Designing a minibinder against Bartonella PhnH

This site on PhnH, a phosphonate C-P lyase system protein from an unclassified Bartonella, sets exposed hydrophobic side chains beside acidic residues and open backbone loops. A binder has to cover the nonpolar surface while accommodating polar groups that would otherwise face water.

Target sequence: MQNPNIQPSIQDELDNRHFEKLMKALANPGCDITCDNLSWATFCETLLDRETRFFFDEPTLRQKLQATGALPSSLPQAQYVFMSLENESDVEAIKHIAIGDLLYPEKGALLIAPAQFGVGTALKLSGPGIKGQKTIHIGGVHPEFWAMRNALISYPLGFDIFFFGQNSLIGLPRSTYVEVL

Starting design, a 67-residue minibinder: GRRRRRRRRRRRRQALNLEEVLLEIAEENGVEATEERLKILEALADGKITPKEAIEIYKKIIAKMKQ

Backbone model:
């Protein structure tokens, strides 16, 4: 007779639910996935540990990141990038994000950035996981970011994005083609 | 404990990296298998299967859907 499964902690259950939302967002690019109480810390708790390298520009996140044991690094070396994209200086900095190489395209970074949904720049999306074309609006992101993203990505090289609001999540993998309208 | 959480986080990161690989397999074969992909990736993140098993299972599902 097998022993009963050990029940996960409450925090483990919250992390699992968050992760399921991340997967759904990545599998359905551009779809607004409801995910309660999102913050920088939510992603750190779900994904980071001492095996990972990260970059961030938010001082209040420092203690949480240190508690994960993850290693701070420069933008070109970071696997996980926590960065606001509101300003032109943010767009200039993102030029240095890790995009991988042909031998290891998976070394491209995962960018996690706050955004507003349903307002701002109109974007037409297409590619894997999108039936035909899809139009969305993303605000809180400097308009020049989209041209910079297009210039940086040469599939399979590039980076993937999770945009988050307080209760909303949109995934934007490198395979998604983006046209500013 | 801490080792269990690190193993779960590692598996989650593996699943995120694998999602695009599985998506490309479906796209190359002209099928939509999103629910099947998500279930496989959840099983990977839960530690029920390995990345290699996830790819093998998905390829079998895709092959069946094309027939």
């Amino acid at each position: 007779m097998q022993n009963p499964n050990i029940q996960p902690s409450i925090q483990d259950e919250l992390d699992n639910r968050h992760f399921e939302k991340l997967m759904k967002a990545l599998a359905n690019p551009g779809c607004d996935i409801t995910c309660d109480n999102l913050s920088w810390a939510t992603f750190c708790e779900t994904l980071l540990d001492r095996e990972t390298r990260f970059f961030f520009d938010e001082p209040t996140l420092r203690q949480k990141l240190q508690a994960t044991g993850a290693l701070p690094s420069s933008l070109p070396q970071a696997q996980y990038v926590f960065m606001s994209l509101e300003n032109e200086s943010d767009v200039e900095a993102i030029k240095h994000i890790a995009i991988g190489d042909l031998l290891y395209p998976e070394k491209g970074a995962l960018l996690i950035a706050p955004a507003q949904f349903g307002v701002g720049t109109a974007l037409k999306l297409s590619g894997p996981g999108i039936k035909g074309q899809k139009t969305i609006h993303i605000g809180g992101v400097h308009p020049e970011f989209w041209a910079m993203r297009n210039a940086l990505i040469s599939y399979p090289l590039g980076f993937d994005i999770f945009f988050f609001g307080q209760n909303s999540l949109i995934g934007l993998p490198r395979s998604t083609y983006v046209e500013v309208l | 404990g801490r080792r269990r959480r690190r193993r779960r986080r590692r598996r989650r990161r593996q699943a995120l990296n694998l999602e695009e690989v599985l998506l490309e397999i479906a796209e190359e074969n002209g099928v939509e298998a999103t629910e099947e992909r998500l279930k496989i990736l959840e099983a990977l993140a839960d530690g029920k299967i390995t990345p290699k098993e996830a790819i093998e299972i998905y390829k079998k599902i895709i092959a069946k859907m094309k027939q």

All structures and outcomes here come from computation, not measurement. Each design is made from the best so far, called the working design, and compared with it.

Binder Glu27 rests on target Pro128, and binder Glu42 lies near the like-charged target Glu20. How does changing both to Phe affect binding strength? Predicted strength increases, and this becomes the working design. Phe27, on the first helix, covers target Gly127 and Pro128, while Phe42, on the second, meets target Glu20 and Met23. Less repulsion and more buried surface may both contribute.

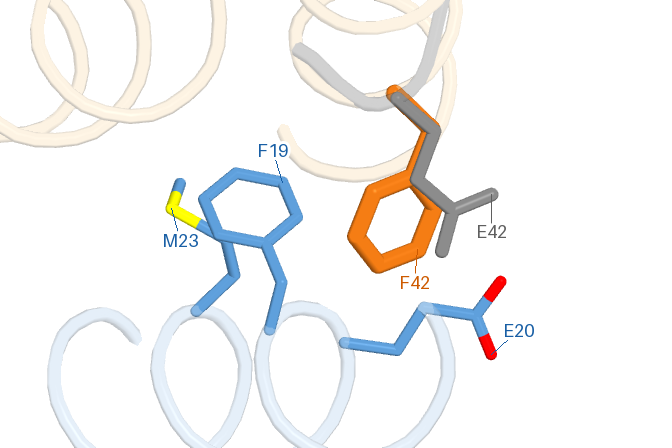
Glu42 to Phe, with the old side chain gray, the new one orange, and target Phe19, Glu20 and Met23 blue. Only one of the repeated predictions is pictured each time, with dashes for its possible hydrogen bonds; the text counts only contacts that most of the models share.

Binder Leu23 touches target Pro128, and binder Glu24 hydrogen-bonds to target Tyr155. Do Leu23 to Asn and Glu24 to Gln make the association less stable? No, the modelled association becomes more stable, and both are kept. Asn23 adds a hydrogen bond to the backbone of target Gly129, while Gln24 stays against Tyr155 without one. Neutral amides may suit these exposed loops.

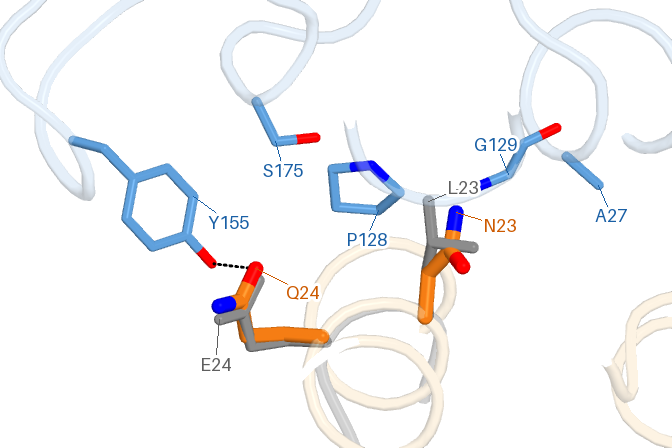
Leu23 to Asn and Glu24 to Gln, beside target Pro128, Gly129 and Tyr155.

Binder Arg12 touches target Asp15 and Phe19 and bonds to the Thr46 backbone, while binder Thr34 grazes target Ala27 and Asn28. Is Arg12 to Leu with Thr34 to Ala beneficial, detrimental or neutral? It is predicted to be strongly detrimental and is discarded. The binder cannot be placed reliably, so there are no contacts to explain the loss.

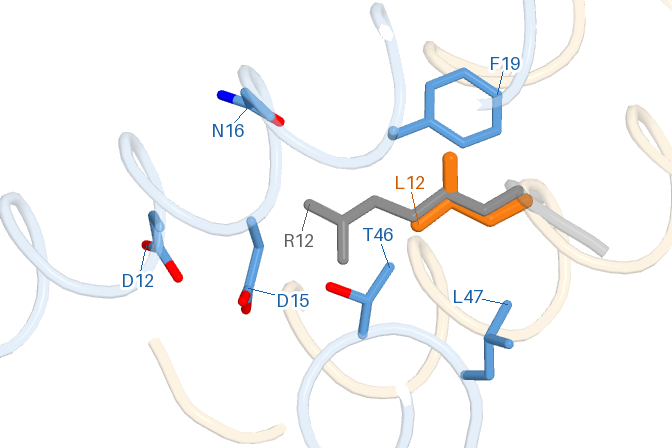
Arg12 to Leu, with target Asp15, Phe19 and Thr46.

Binder Arg13 forms salt bridges with target Asp49 and Glu51, bonds to the Leu47 backbone, and touches Thr52 and Tyr80. Binder Leu41 meets target Met23. Does Arg13 to Lys with Leu41 to Ile retain, exceed or fall short of the working design's binding? It falls far short in the prediction and is dropped. Ile41 still meets Met23, but Lys13 only brushes Tyr80. A single amine probably cannot replace the network made by arginine's broad guanidinium group.

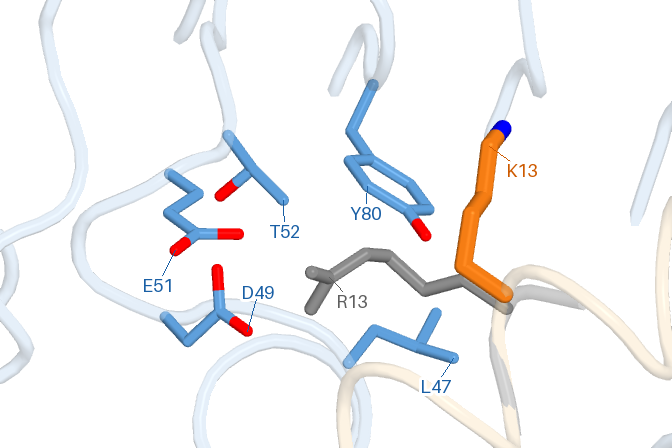
Arg13 to Lys, with target Leu47, Asp49, Glu51 and Tyr80.

Binder Arg9 pairs with target Glu45 and bonds to the Glu45 and Leu48 backbones. Binder Glu20 pairs with target Arg174 but lies near Asp160. Do Arg9 to Lys and Glu20 to Ile improve complementarity? Yes, predicted binding improves, and both carry forward. Lys9 keeps the backbone bonds without the salt bridge, and Ile20 settles against target Leu26, Asp160 and Pro173. A nonpolar residue plausibly gains packing here while avoiding repulsion.

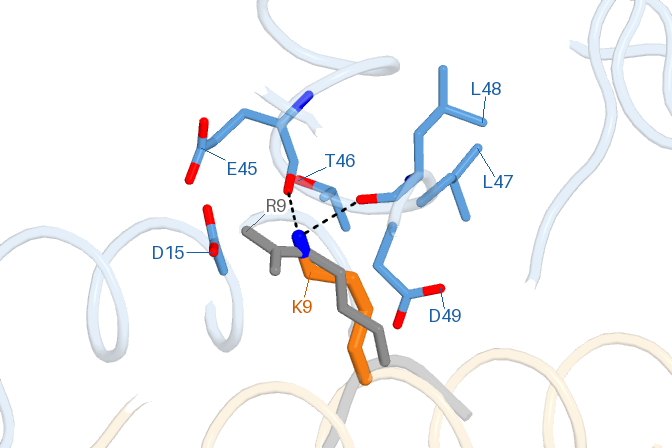
Arg9 to Lys, with target Glu45, Thr46, Leu48 and Asp49.

Binder Arg12 now lies against target Asn16 and Phe19. Does Arg12 to Ala give tighter, looser or the same binding? Computed binding is about the same, so the working design stands. Ala12 still touches Phe19, suggesting that the long charged side chain is dispensable. Losing arginine alone therefore seems unlikely to explain the earlier Leu12 design.

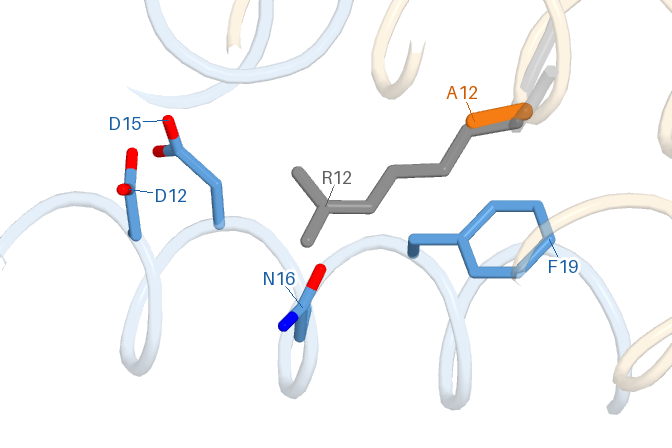
Arg12 to Ala, with target Asn16 and Phe19.

Binder Asn23 contacts target Pro128 and Gly129, and binder Phe42 covers target Phe19, Glu20 and Met23. What do Asn23 to Ala and Phe42 to Leu do to binding strength? Predicted strength is essentially unaffected, and neither is adopted. Ala23 loses the Gly129 hydrogen bond and scarcely reaches Pro128, while Leu42 keeps the same partners. Neither that bond nor the aromatic ring appears essential.

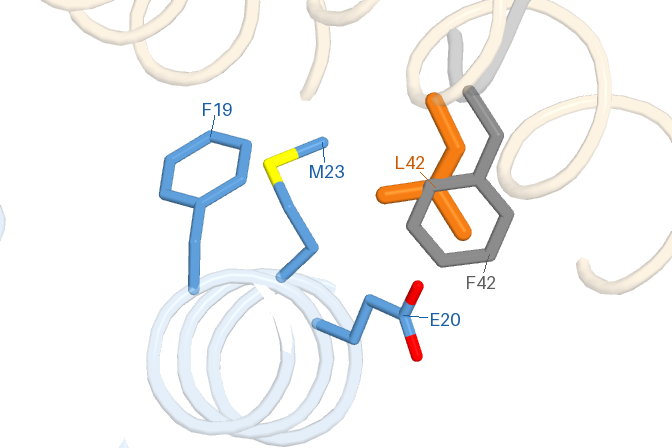
Phe42 to Leu, with target Phe19, Glu20 and Met23.

Binder Asn23 still bonds to target Gly129, and binder Ala45 sits on target Phe19. Do Asn23 to Ser and Ala45 to Lys destabilize the association? No, modelled stability is about the same, and the working design stays. Ser23 gives up the bond, while Lys45 hydrogen-bonds to target Asn16 and pairs with target Glu20. The effects may cancel, or each may be small.

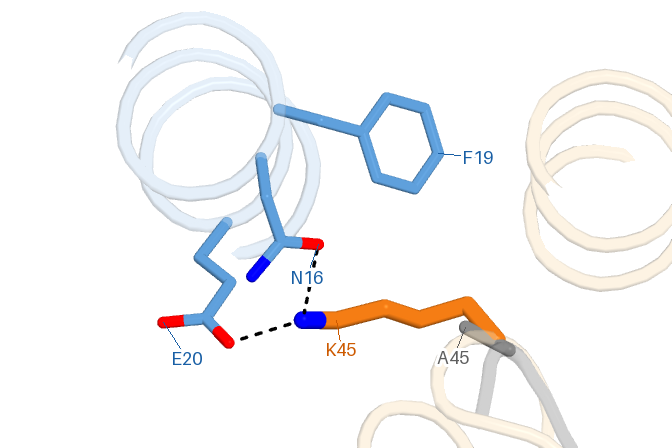
Ala45 to Lys, with target Asn16, Phe19 and Glu20.

Binder Lys9 bonds to the backbones of target Glu45 and Leu48, whereas Ala33, in a binder loop, has no lasting target contact. Is Lys9 to Arg with Ala33 to Leu beneficial, detrimental or neutral? The prediction is detrimental, and the pair is set aside. Arg9 forms salt bridges with target Asp15 and Glu45 but loses the Leu48 bond, and Leu33 finds no steady partner. These contacts do not clearly explain the decline.

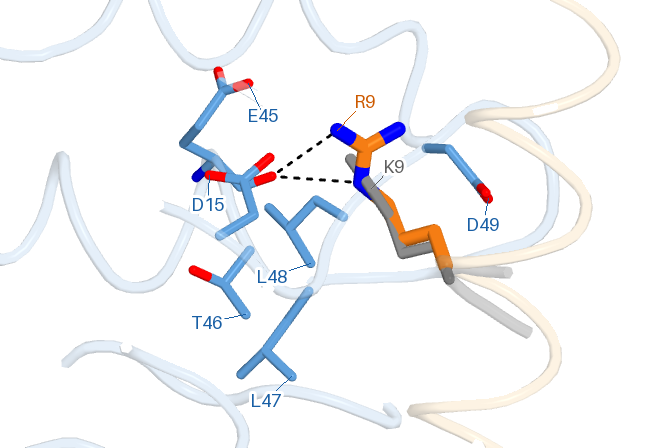
Lys9 to Arg, with target Asp15, Glu45 and Leu48.

Binder Lys9 holds the same backbone groups, and binder Phe42 spans target Phe19, Glu20 and Met23. Does Lys9 to Arg with Phe42 to Asn retain, exceed or fall short of the working design's binding? It is predicted to retain it, and is not adopted. Arg9 again pairs with target Glu45, while Asn42 only skims Phe19 and Glu20. Position 42 seems tolerant, and the previous loss may owe more to Leu33, although neither design isolates Arg9.

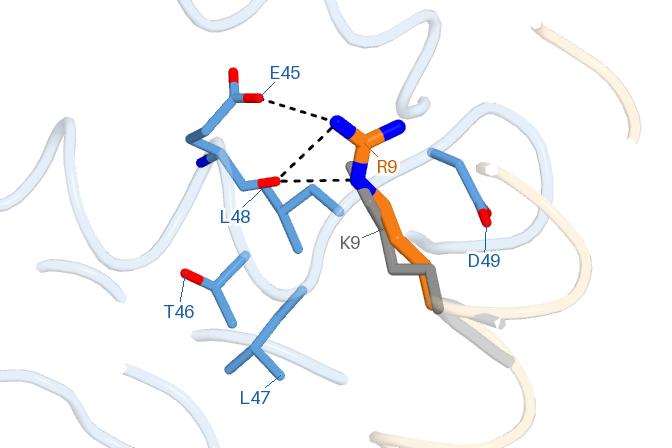
Lys9 to Arg, with target Glu45, Thr46 and Leu47.

Binder Arg12 touches target Asn16 and Phe19, and binder Gln24 leans on target Tyr155. Is binding tighter, looser or the same after Arg12 to Ser and Gln24 to Ile? It is computed to be much looser, so both are dropped. Ser12 keeps Phe19, and Ile24 reaches target Pro105, Tyr155 and Pro156, but binder Arg6 loses its packing against target Asp49 and Arg50. The helix may sit differently, though either substitution could be responsible.

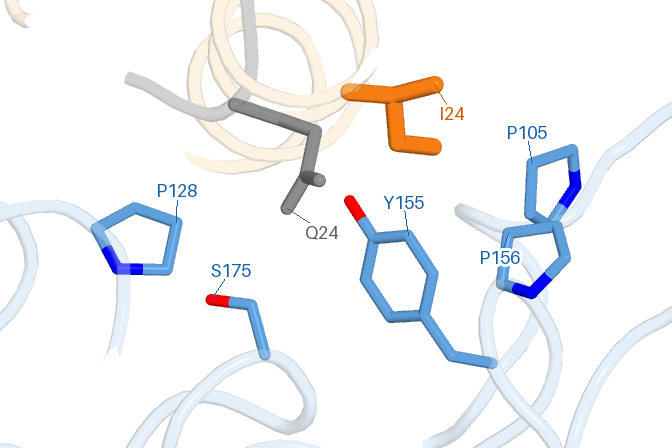
Gln24 to Ile, with target Pro105, Tyr155 and Pro156.

Binder Glu19 lies across target Met23, Leu26 and Ala27, and binder Phe42 across target Phe19, Glu20 and Met23. Do Glu19 to Ile and Phe42 to Tyr improve complementarity? No, predicted binding worsens greatly, and neither is kept. Ile19 loses target Met23, and Tyr42 loses target Phe19. Since position 42 has tolerated reduced contact, the shorter, branched Ile19 is a reasonable suspect, but the tyrosine hydroxyl could also interfere.

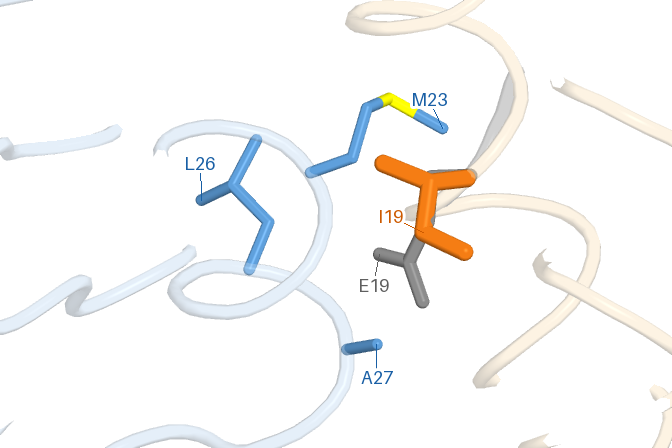
Glu19 to Ile, with target Met23, Leu26 and Ala27.

Binder Asn17, on the first helix, has no consistent target partner. What is the impact of Asn17 to Lys on binding strength? Predicted strength increases, and the substitution joins the working design. Lys17 hydrogen-bonds to the backbones of target Glu106 and Gly108. Its longer reach probably brings the amine to these carbonyls, outweighing the nearby positive charge of target Arg174.

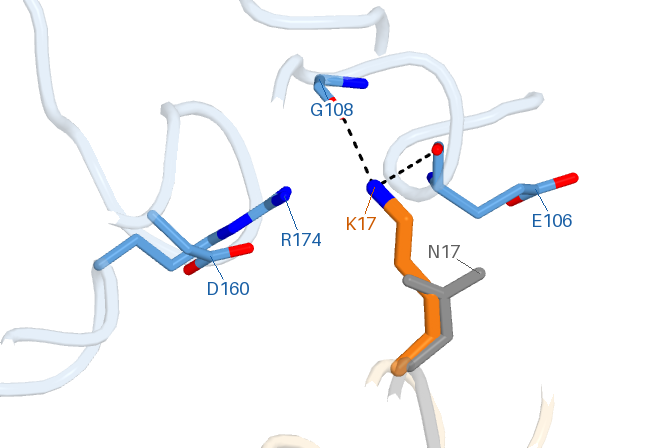
Asn17 to Lys, with target Glu106, Gly108 and Arg174.

Binder Arg6 touches target Asp49 and Arg50 and pairs with Glu51, while binder Ile20 fits against target Leu26, Asp160 and Pro173. Do Arg6 to Gln and Ile20 to Lys leave binding tighter, looser or the same? Modelled binding is far looser, and the design is discarded. Gln6 trades its salt bridge for a hydrogen bond to Arg50. Lys20 pairs with Asp160 but leaves Leu26 and Pro173 and approaches target Arg174. Lost packing, repulsion and the missing Glu51 bridge may all contribute.

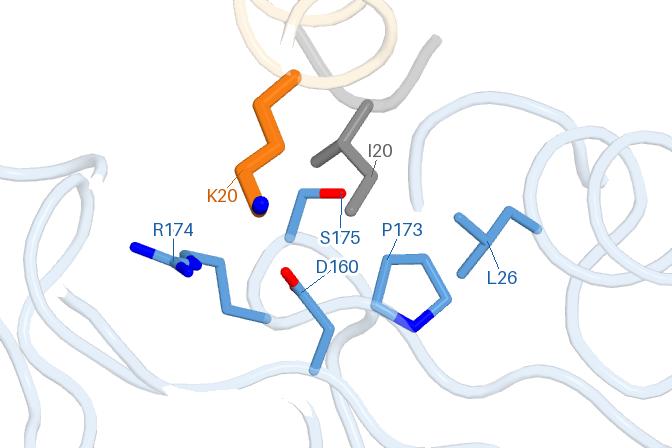
Ile20 to Lys, with target Leu26, Asp160, Pro173 and Arg174.

Binder Leu16 nestles among target Phe19, Leu22, Met23 and Leu26. Does Leu16 to Phe make the association less stable? Yes, it is predicted to be much less stable, so leucine stays. Phe16 reaches target Leu47 and Phe162 but loses Leu26, and binder Ala15 and Glu19 each give up a contact. The larger ring probably disturbs how the helix seats.

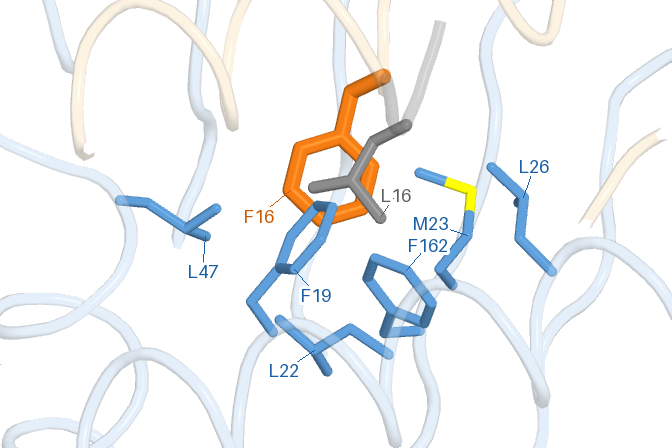
Leu16 to Phe, with target Phe19, Leu22, Met23, Leu26, Leu47 and Phe162.

The best design carries Lys9, Lys17, Ile20, Asn23, Gln24, Phe27 and Phe42. It is predicted to bind far better than the start, with a confidently modelled interface.

Final sequence: GRRRRRRRKRRRRQALKLEIVLNQIAFENGVEATEERLKILFALADGKITPKEAIEIYKKIIAKMKQ

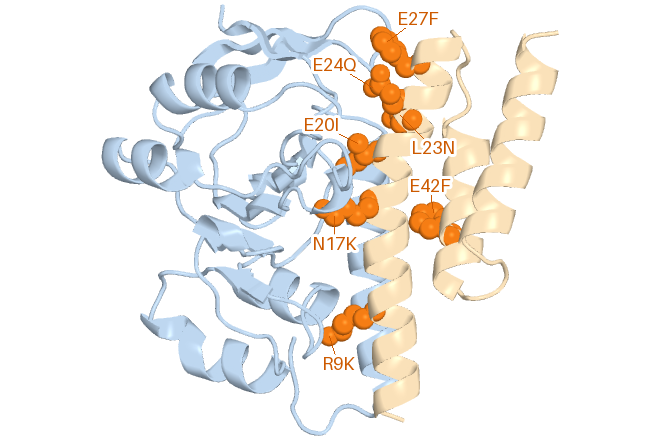
The final complex, with the target pale blue, the binder pale orange, and side chains that differ from the start as orange spheres.

The predictions favor a helix that offers positive groups to the target's acidic stretch from Glu45 to Glu51, especially arginine at binder position 13, supported by basic residues at 6, 9 and 10. At the hydrophobic center they favor binder Leu16 and Ile20, with Glu19 lying alongside and Lys17 reaching the target backbone. Binder Gln24 and Phe27 cover target Tyr155 and Pro128, although each arrives with another substitution. Binder positions 12, 23, 42 and 45 accept some alternatives.

The clearest thing to avoid is phenylalanine at binder position 16. On the less certain evidence of paired substitutions, the predictions also disfavor lysine at 13 or 20, isoleucine at 19 or 24, leucine or serine at 12, and the loss of Arg6.